# A minibinder on the helical face of 4-coumarate–CoA ligase

The binder covered a surface of 4-coumarate–CoA ligase from flowering plants (Mesangiospermae) made up of one helix, the loop and strand following it, and the edge of a neighbouring helix. It was a 71-residue minibinder that met this surface with two helices and their connecting loop.

Target sequence: FVVDRLKELIKYKAYQQVAPVELELILQSLPEIFDAAVMPYPHEEAGEIPMALVVRQPGSKITEAQIMEHVAKQVAPYKKVRKVLFIDSIPRSPAGKILRRQLSSHLSRL

Starting binder: MSAERRRAARRRLERISRRILERLRYFPSEELAESVARLMIEKLRSQGFLDLERRFRREAERILRERRRRQ

Predicted complex (target, then binder):
């Protein structure tokens, strides 16, 4: 169990590691969010920062700032989501696994 | 929403619910674990998935009680 958490870590500032699944579940629990994925985003000073890819519920007006504030209230500073992108959908296998390669392809089109 | 899209949404929420339950005792604080569980209950209820909400709430409350007793 602990091994799985280590394999999923985002390496923030080389010595601090962030579990994408923890942030994903915080985001996915929000009624205003239909779906979310968290992935590393390159950062000049930090190496990698947590980026959230968010699909809003239809009709939701939730903003990037509100999402970032929600997470910031609940996690240690190094775990903060520091970038948010709104997207139309998160590609998943039939079993529900996020298809990370397809997600990266979507980002290259932004 | 079409019936097909609603069934897909149900399956997605069921998977998310299961993943939350698997991790609920391992969130770093009681406050975070309780917040995540409460928000997910609200989400399931507001989207009309009342059988999923009832099952999730029952299991989440069990896990949160167990987590508190170990503190």
């Amino acid at each position: 169990f602990v091994v799985d958490r280590l394999k999923e870590l985002i390496k923030y500032k080389a010595y601090q590691q962030v579990a994408p699944v923890e942030l994903e579940l915080i985001l996915q629990s929000l009624p205003e969010i239909f779906d979310a994925a968290v992935m590393p985003y390159p950062h000049e000073e930090a190496g990698e920062i947590p980026m959230a890819l968010v699909v809003r519920q239809p009709g939701s007006k939730i903003t990037e700032a509100q999402i970032m504030e929600h997470v910031a209230k609940q996690v240690a500073p190094y775990k903060k989501v520091r970038k948010v992108l709104f997207i139309d959908s998160i590609p998943r296998s039939p079993a529900g696994k996020i298809l990370r390669r397809q997600l990266s392809s979507h980002l290259s089109r932004l | 929403m079409s019936a097909e899209r609603r069934r897909a949404a149900r399956r997605r929420l069921e998977r998310i619910s299961r993943r939350i339950l698997e991790r609920l005792r391992y969130f770093p604080s009681e406050e975070l674990a309780e917040s995540v569980a409460r928000l997910m209950i609200e989400k399931l209820r507001s989207q009309g998935f009342l059988d999923l909400e009832r099952r999730f709430r029952r299991e989440a409350e069990r896990i949160l009680r167990e987590r508190r007793r170990r503190q």

All structures were computed, and the effect of each substitution was inferred from those predictions rather than measured. Substitutions always refer to the binder.

## Both binder helices and the connecting loop

Trial 1 changed tyrosine 26 to histidine, leucine 39 to aspartate and methionine 40 to phenylalanine, a combination predicted to be beneficial for binding. Position 26, in the first helix, lost its contact with the target's Phe1, while positions 39 and 40, in the second, still lay against the target's Ser29. These contacts did not explain the gain or single out its source. All three substitutions were carried forward.

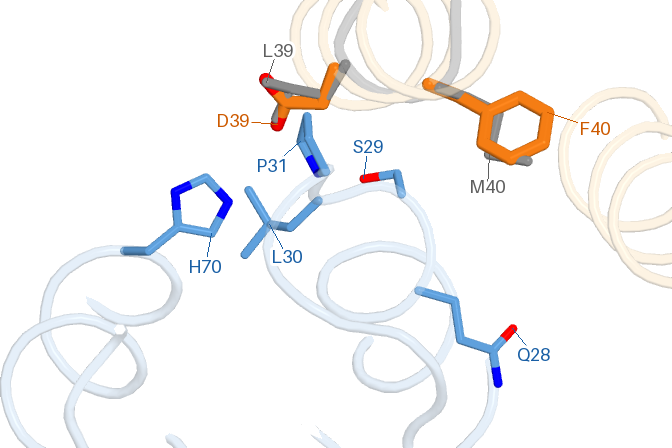
Leucine 39 to aspartate and methionine 40 to phenylalanine near the target's Ser29, with old side chains gray, new ones orange and target residues blue. Throughout, dashed lines are the polar contacts of just the one model drawn; only those that persist from model to model count as bonds in the text.

Trial 2 combined leucine 32 to glutamate, phenylalanine 40 to glutamate and glutamine 47 to arginine, and was computed to be far worse than the best design so far. No reliable binding arrangement emerged. Leu32 had rested on the target's Ile26 and Gln74, Phe40 on Ser29, and Gln47 had only grazed Gln57. Putting charges at two nonpolar contacts was a plausible cause.

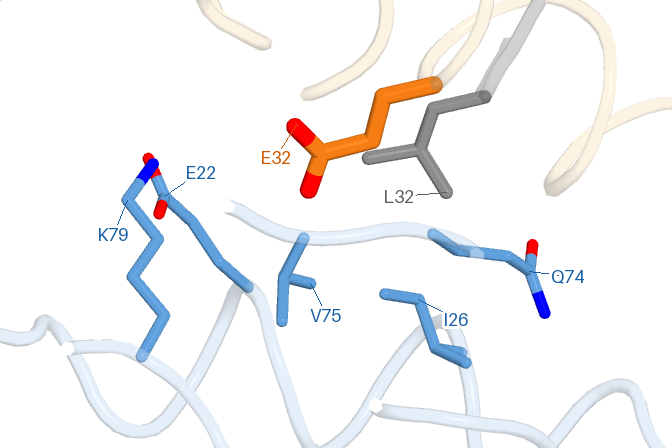
Leucine 32 to glutamate, with the target's Glu22, Ile26 and Gln74.

With arginine 12 to proline, arginine 23 to asparagine and leucine 32 to valine in trial 3, predicted affinity fell sharply, and the binder's placement became uncertain. The original residues had touched the target's Phe34, Val21 and Leu25, and Ile26 and Gln74, respectively. Proline may have disrupted the first helix, and the other two replacements had less reach.

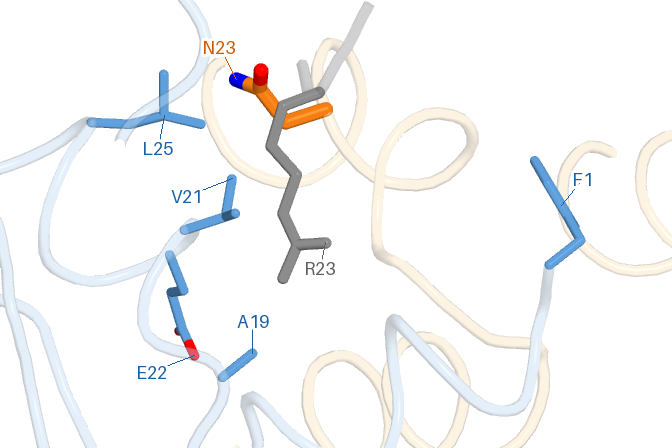
Arginine 23 to asparagine, with the target's Val21, Glu22 and Leu25.

Trial 4 introduced isoleucine 20 to leucine, arginine 23 to lysine and lysine 43 to arginine; predicted binding deteriorated greatly, leaving no dependable model of the complex. Ile20 and Arg23 had both lain on the target's Leu25, while Lys43 had hydrogen-bonded to the backbone of its Gln28, Leu30 and Ile33. Each substitution preserved chemical class, suggesting that shape mattered at one or more sites.

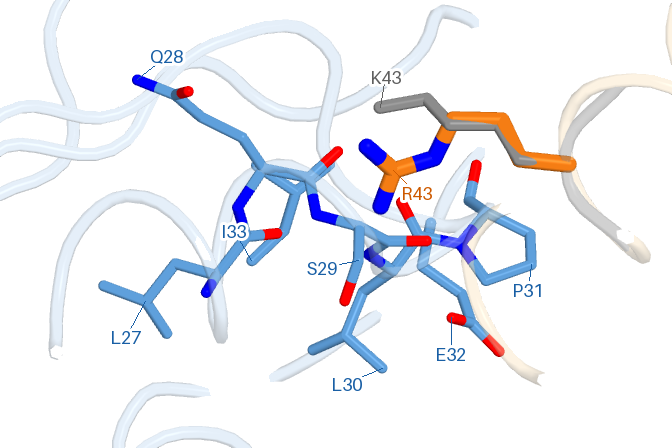
Lysine 43 to arginine, laid onto the earlier design's pose beside the target's Gln28, Leu30 and Ile33.

In trial 5, proline 28 to asparagine with serine 35 to valine was predicted to be highly detrimental. The binder could not be docked with confidence. Pro28, in the loop, had sat against the target's Glu22, and Ser35 had hydrogen-bonded to its Gln74. Valine's side chain cannot form that bond, although neither substitution was tested alone.

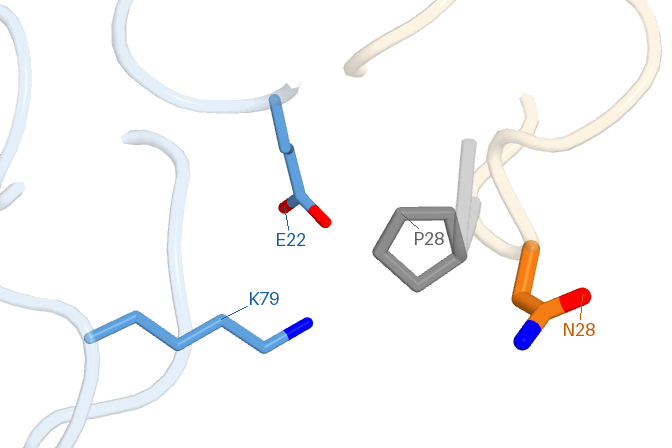
Proline 28 to asparagine, laid onto the earlier design's pose near the target's Glu22 and Lys79.

## Around the target's Leu25 and Ser29

Trial 6, aspartate 39 to valine, came out far worse in the prediction. Valine kept the contact with the target's Ser29 and added Leu30, but the binder's Glu42 lost touch with the target's Pro31. A branched, nonpolar residue may have suited this spot beside a serine less well than an acid did.

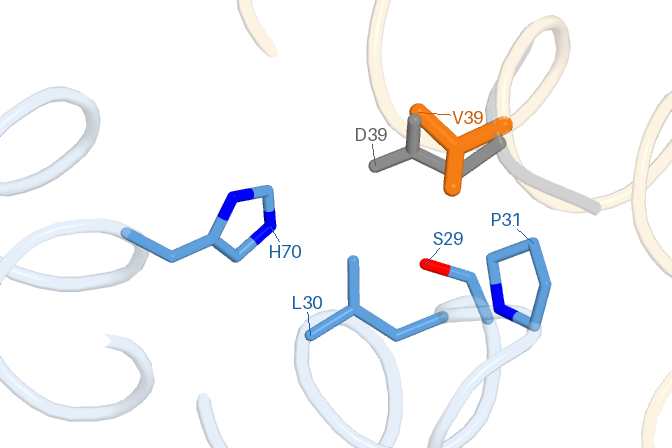
Aspartate 39 to valine, with the target's Ser29, Leu30 and Pro31.

With arginine 19 to tyrosine in trial 7, expected affinity dropped steeply, and no convincing complex was found. Arg19, in the first helix, had lain on the target's Leu25 and hydrogen-bonded to Gln28, close to the like charge of Arg92. Tyrosine removed that charge, but its rigid ring perhaps fitted poorly where a flexible chain had been.

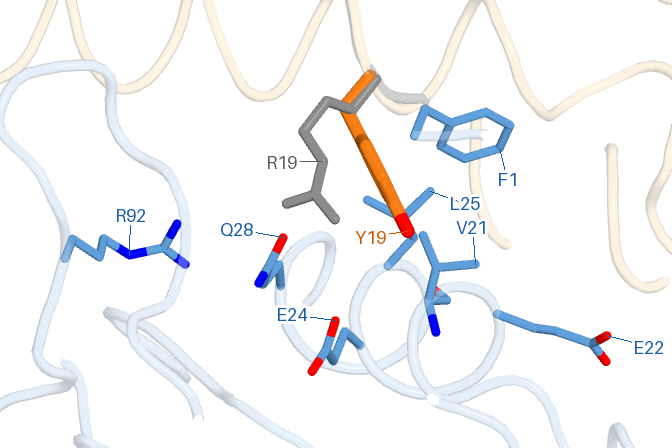
Arginine 19 to tyrosine, laid onto the earlier design's pose among the target's Leu25, Gln28 and Arg92.

Trial 8 changed arginine 19 to lysine, and predicted binding improved greatly. Lysine kept the contact with the target's Leu25, gave up the bond to Gln28 and, in this model, stayed clear of Arg92. The binder's Arg23 also gained contact with the target's Glu22. A slimmer flexible chain probably fitted better, and Lys19 was carried forward.

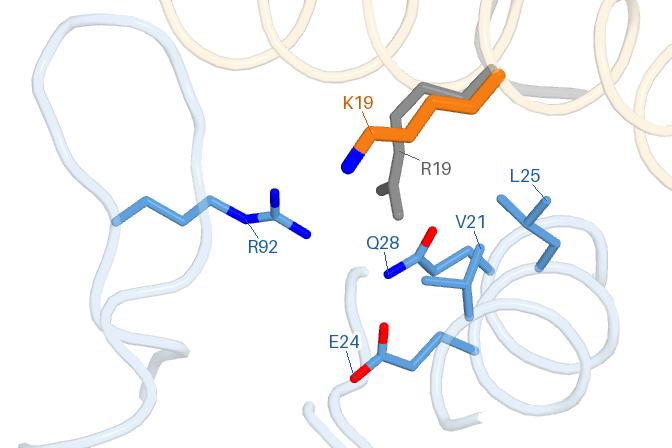
Arginine 19 to lysine, with the target's Leu25, Gln28 and Arg92.

In trial 9, arginine 23 to phenylalanine was predicted to be strongly detrimental. The ring touched the target's Val21, Glu22 and Leu25 but could not replace arginine's salt bridge with Glu22. The binder's Lys19 also came off Leu25, while its Arg12 gained a hydrogen bond to the backbone of the target's Phe34. The lost charge pair apparently outweighed the new contacts.

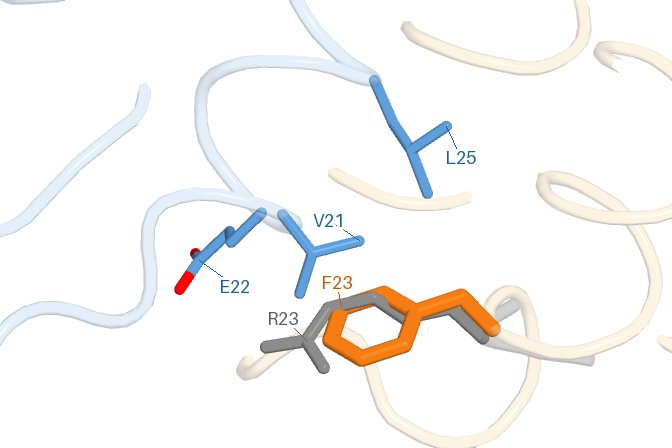
Arginine 23 to phenylalanine, with the target's Val21, Glu22 and Leu25.

Trial 10, isoleucine 20 to leucine alone, was modelled as far worse, with no trustworthy placement of the binder. Ile20 had rested on the target's Leu25. Because the two side chains differ only in branching, the fit there seemed to depend on shape. This substitution could also have been enough to account for trial 4.

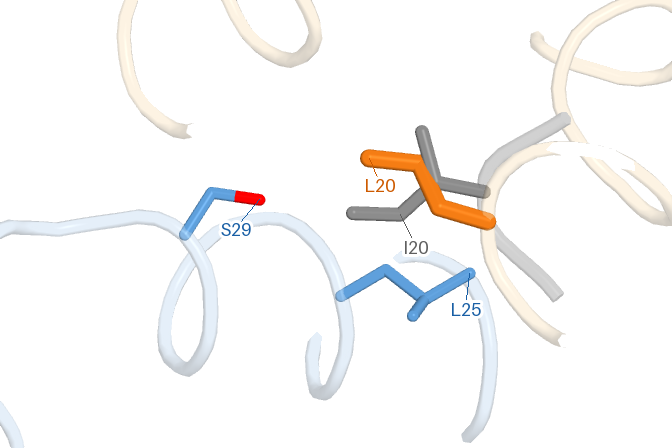
Isoleucine 20 to leucine, with the target's Leu25 and Ser29.

## The target's strand and the loop before it

With arginine 12 to histidine and glutamate 31 to proline in trial 11, predicted affinity rose. His12 kept the contacts with the target's Phe34 and Asp35, traded a salt bridge with Asp35 for a hydrogen bond to the Phe34 backbone, and removed a positive charge near Arg92. The binder's Arg23 lost its packing against the target's Glu22. Position 31 made no steady contact before or after, though proline may have stabilized the start of the second helix. The two effects could not be separated, and both substitutions were kept.

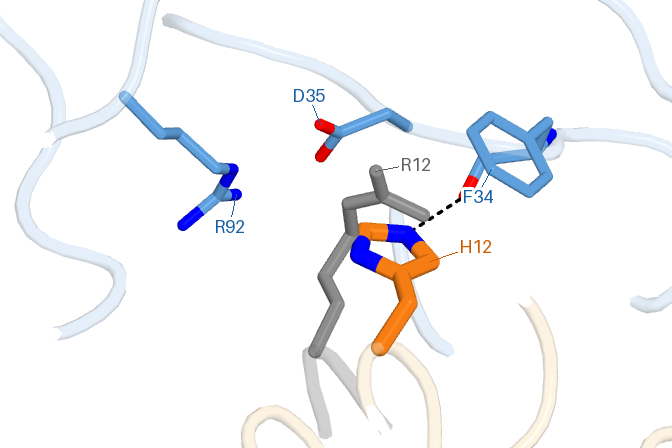
Arginine 12 to histidine, with the target's Phe34, Asp35 and Arg92.

Trial 12 paired lysine 19 to arginine with phenylalanine 40 to valine; predicted binding deteriorated markedly, and the binder sat differently. Position 19 moved from the target's Leu25 to Ser29. Position 40, which had touched Ser29 and shared a backbone hydrogen bond with it, moved to Leu25. Restoring arginine reversed the substitution of trial 8, so the smaller valine was not necessarily responsible.

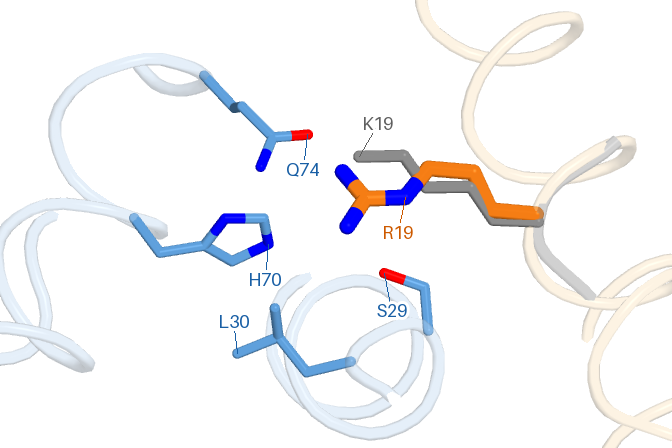
Lysine 19 to arginine, with the old binder laid onto the new pose near the target's Ser29, Leu30 and Gln74.

In trial 13, lysine 43 to phenylalanine was predicted to be very detrimental, and the complex could no longer be modelled reliably. Lys43 had lain along the target's Leu30 and Pro31 and bonded to the backbone of Gln28, Leu30 and Ile33. Carbonyls at a helix end attract positive hydrogen-bond donors, a role phenylalanine could not fill.

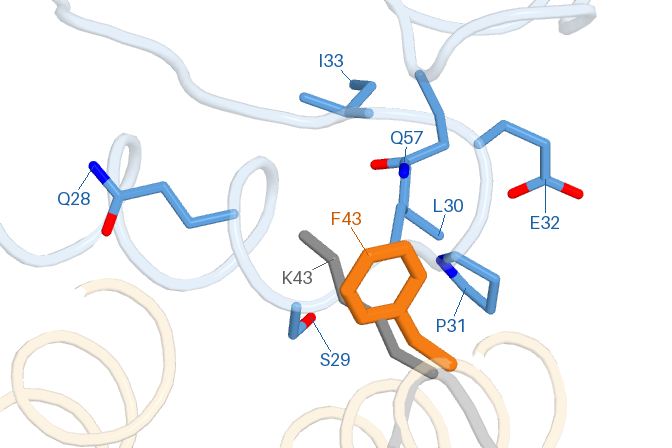
Lysine 43 to phenylalanine, laid onto the earlier design's pose beside the target's Gln28, Leu30 and Ile33.

Trial 14, aspartate 39 to glutamate with lysine 43 to arginine, was computed to be about equivalent to the best design so far and was not kept. Glu39 touched the target's Leu30 as well as Ser29. Arg43 bonded to the backbone of the target's Gln28, Ile33 and Phe34, and the binder's Gln47 gained a hydrogen bond to the target's Gln57. Preserving both charges seemed sufficient, and the extra contacts brought no evident advantage.

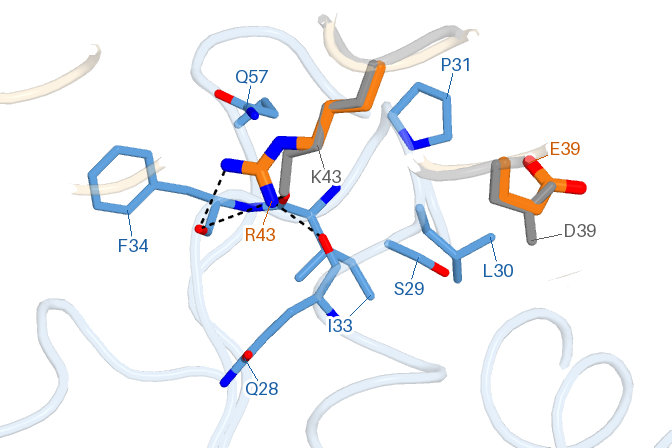
Lysine 43 to arginine and aspartate 39 to glutamate, with the target's Gln28, Ser29, Ile33 and Phe34.

With histidine 12 to phenylalanine in trial 15, predicted affinity stayed about where it was. Phenylalanine lost the backbone hydrogen bond to the target's Phe34 but still lay on Phe34 and Asp35, and also reached Arg92. That bond therefore appeared dispensable when another ring filled the space. His12 was retained.

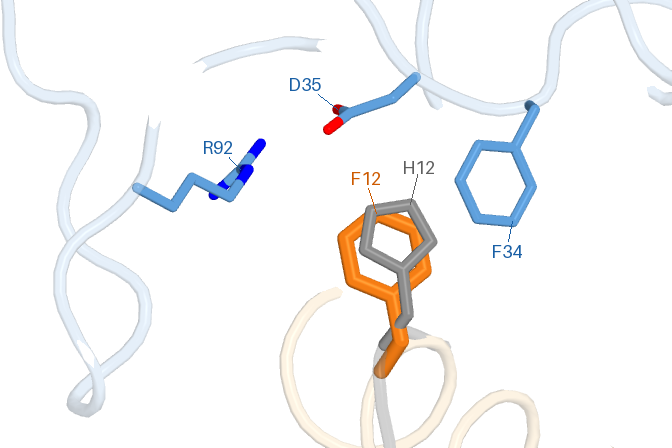
Histidine 12 to phenylalanine, with the target's Phe34, Asp35 and Arg92.

## Around the target's Glu22 and Leu25

Trial 16 changed proline 28 to glutamate, and predicted binding persisted essentially unchanged. Where proline had rested on the target's Glu22, glutamate made a hydrogen bond to it involving the backbone, plus a salt bridge with the target's Lys79. It also brought a negative charge close to Glu22, which may have cancelled those gains. Pro28 stayed.

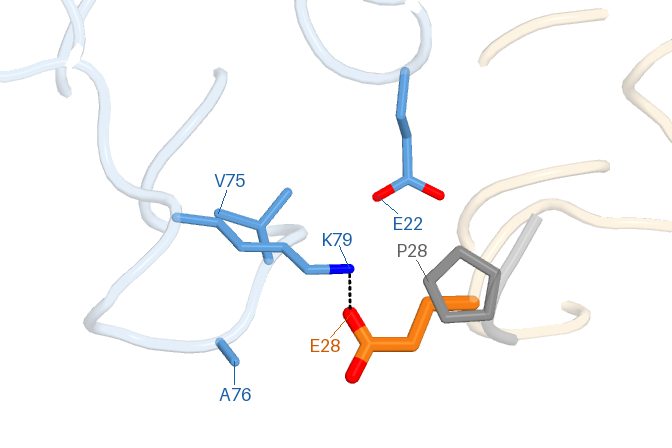
Proline 28 to glutamate, with the target's Glu22 and Lys79.

In trial 17, isoleucine 20 to valine with arginine 23 to valine was predicted to be severely detrimental. Val20 only brushed the target's Leu25 and Ser29, while Val23 kept Leu25 but lost the salt bridge with Glu22. The backbone hydrogen bond between the binder's Phe40 and the target's Ser29 also disappeared. Either shortened side chain could have loosened the interface.

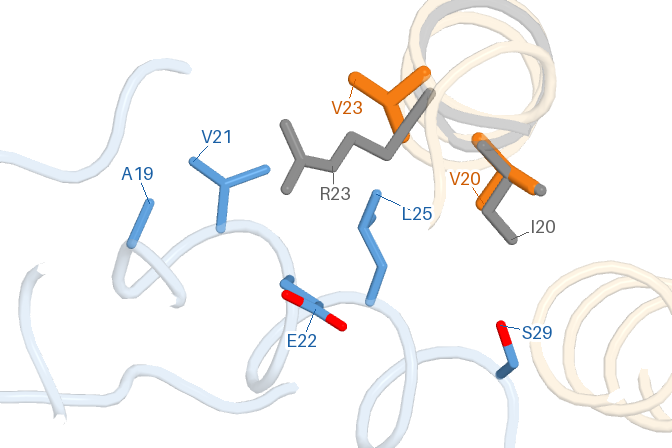
Arginine 23 to valine and isoleucine 20 to valine, with the target's Glu22, Leu25 and Ser29.

Trial 18, lysine 19 to tyrosine, was computed to be far worse. Tyrosine still touched the target's Leu25 and removed the like charge that lysine, by this stage, held near Arg92. The binder's Leu32 gained contact with the target's Glu22, but its Glu42 lost Pro31. As in trial 7, side-chain shape seemed to matter more than relief of repulsion.

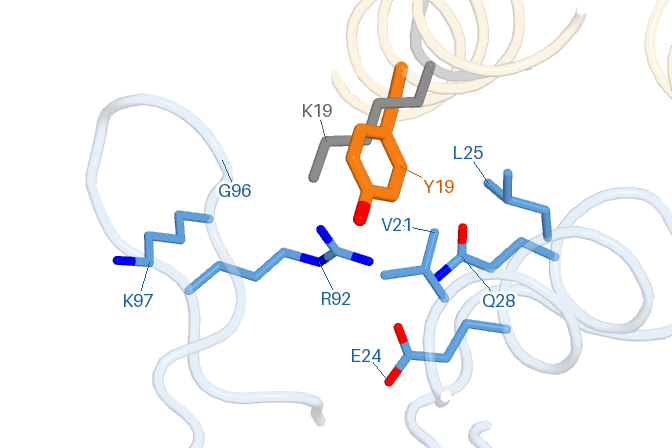
Lysine 19 to tyrosine, with the target's Leu25, Gln28 and Arg92.

## The interface as a whole

The best design overall came from trial 11 and carried His12, Lys19, His26, Pro31, Asp39 and Phe40. It had a confidently modelled interface and was predicted to bind far better than the starting design.

Final binder: MSAERRRAARRHLERISRKILERLRHFPSEPLAESVARDFIEKLRSQGFLDLERRFRREAERILRERRRRQ

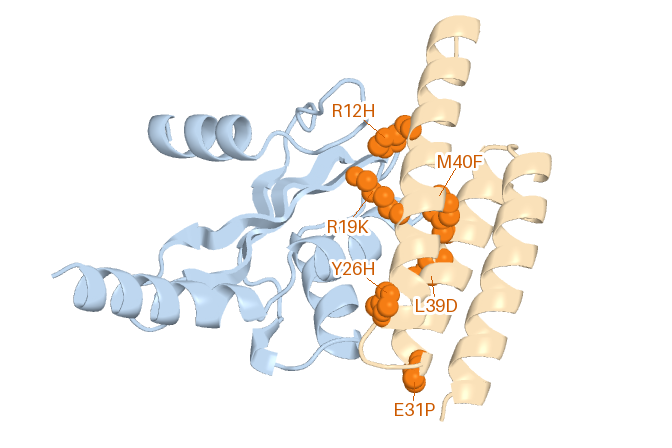
The final complex, with the target pale blue, the binder pale orange and side chains that differ from the start as orange spheres.

The predictions favored a close fit around the target's Leu25, with isoleucine at binder position 20, slim lysine at 19, and arginine at 23 to pair with the target's Glu22. At the end of that target helix, they favored a positive hydrogen-bond donor at binder position 43 and an acid at 39. Binder position 12 accepted either histidine or phenylalanine against the target's Phe34, and position 28 either proline or glutamate. The binder's Leu32, Ser35 and Phe40 covered the target's Ile26, Gln74 and Ser29, but were only altered in combinations, so their individual importance remained uncertain.

The predictions argued against aromatic rings at binder positions 19, 23 and 43, leucine at 20 and valine at 39. Additional contacts did not make up for a poorly matched shape or a lost charge pair.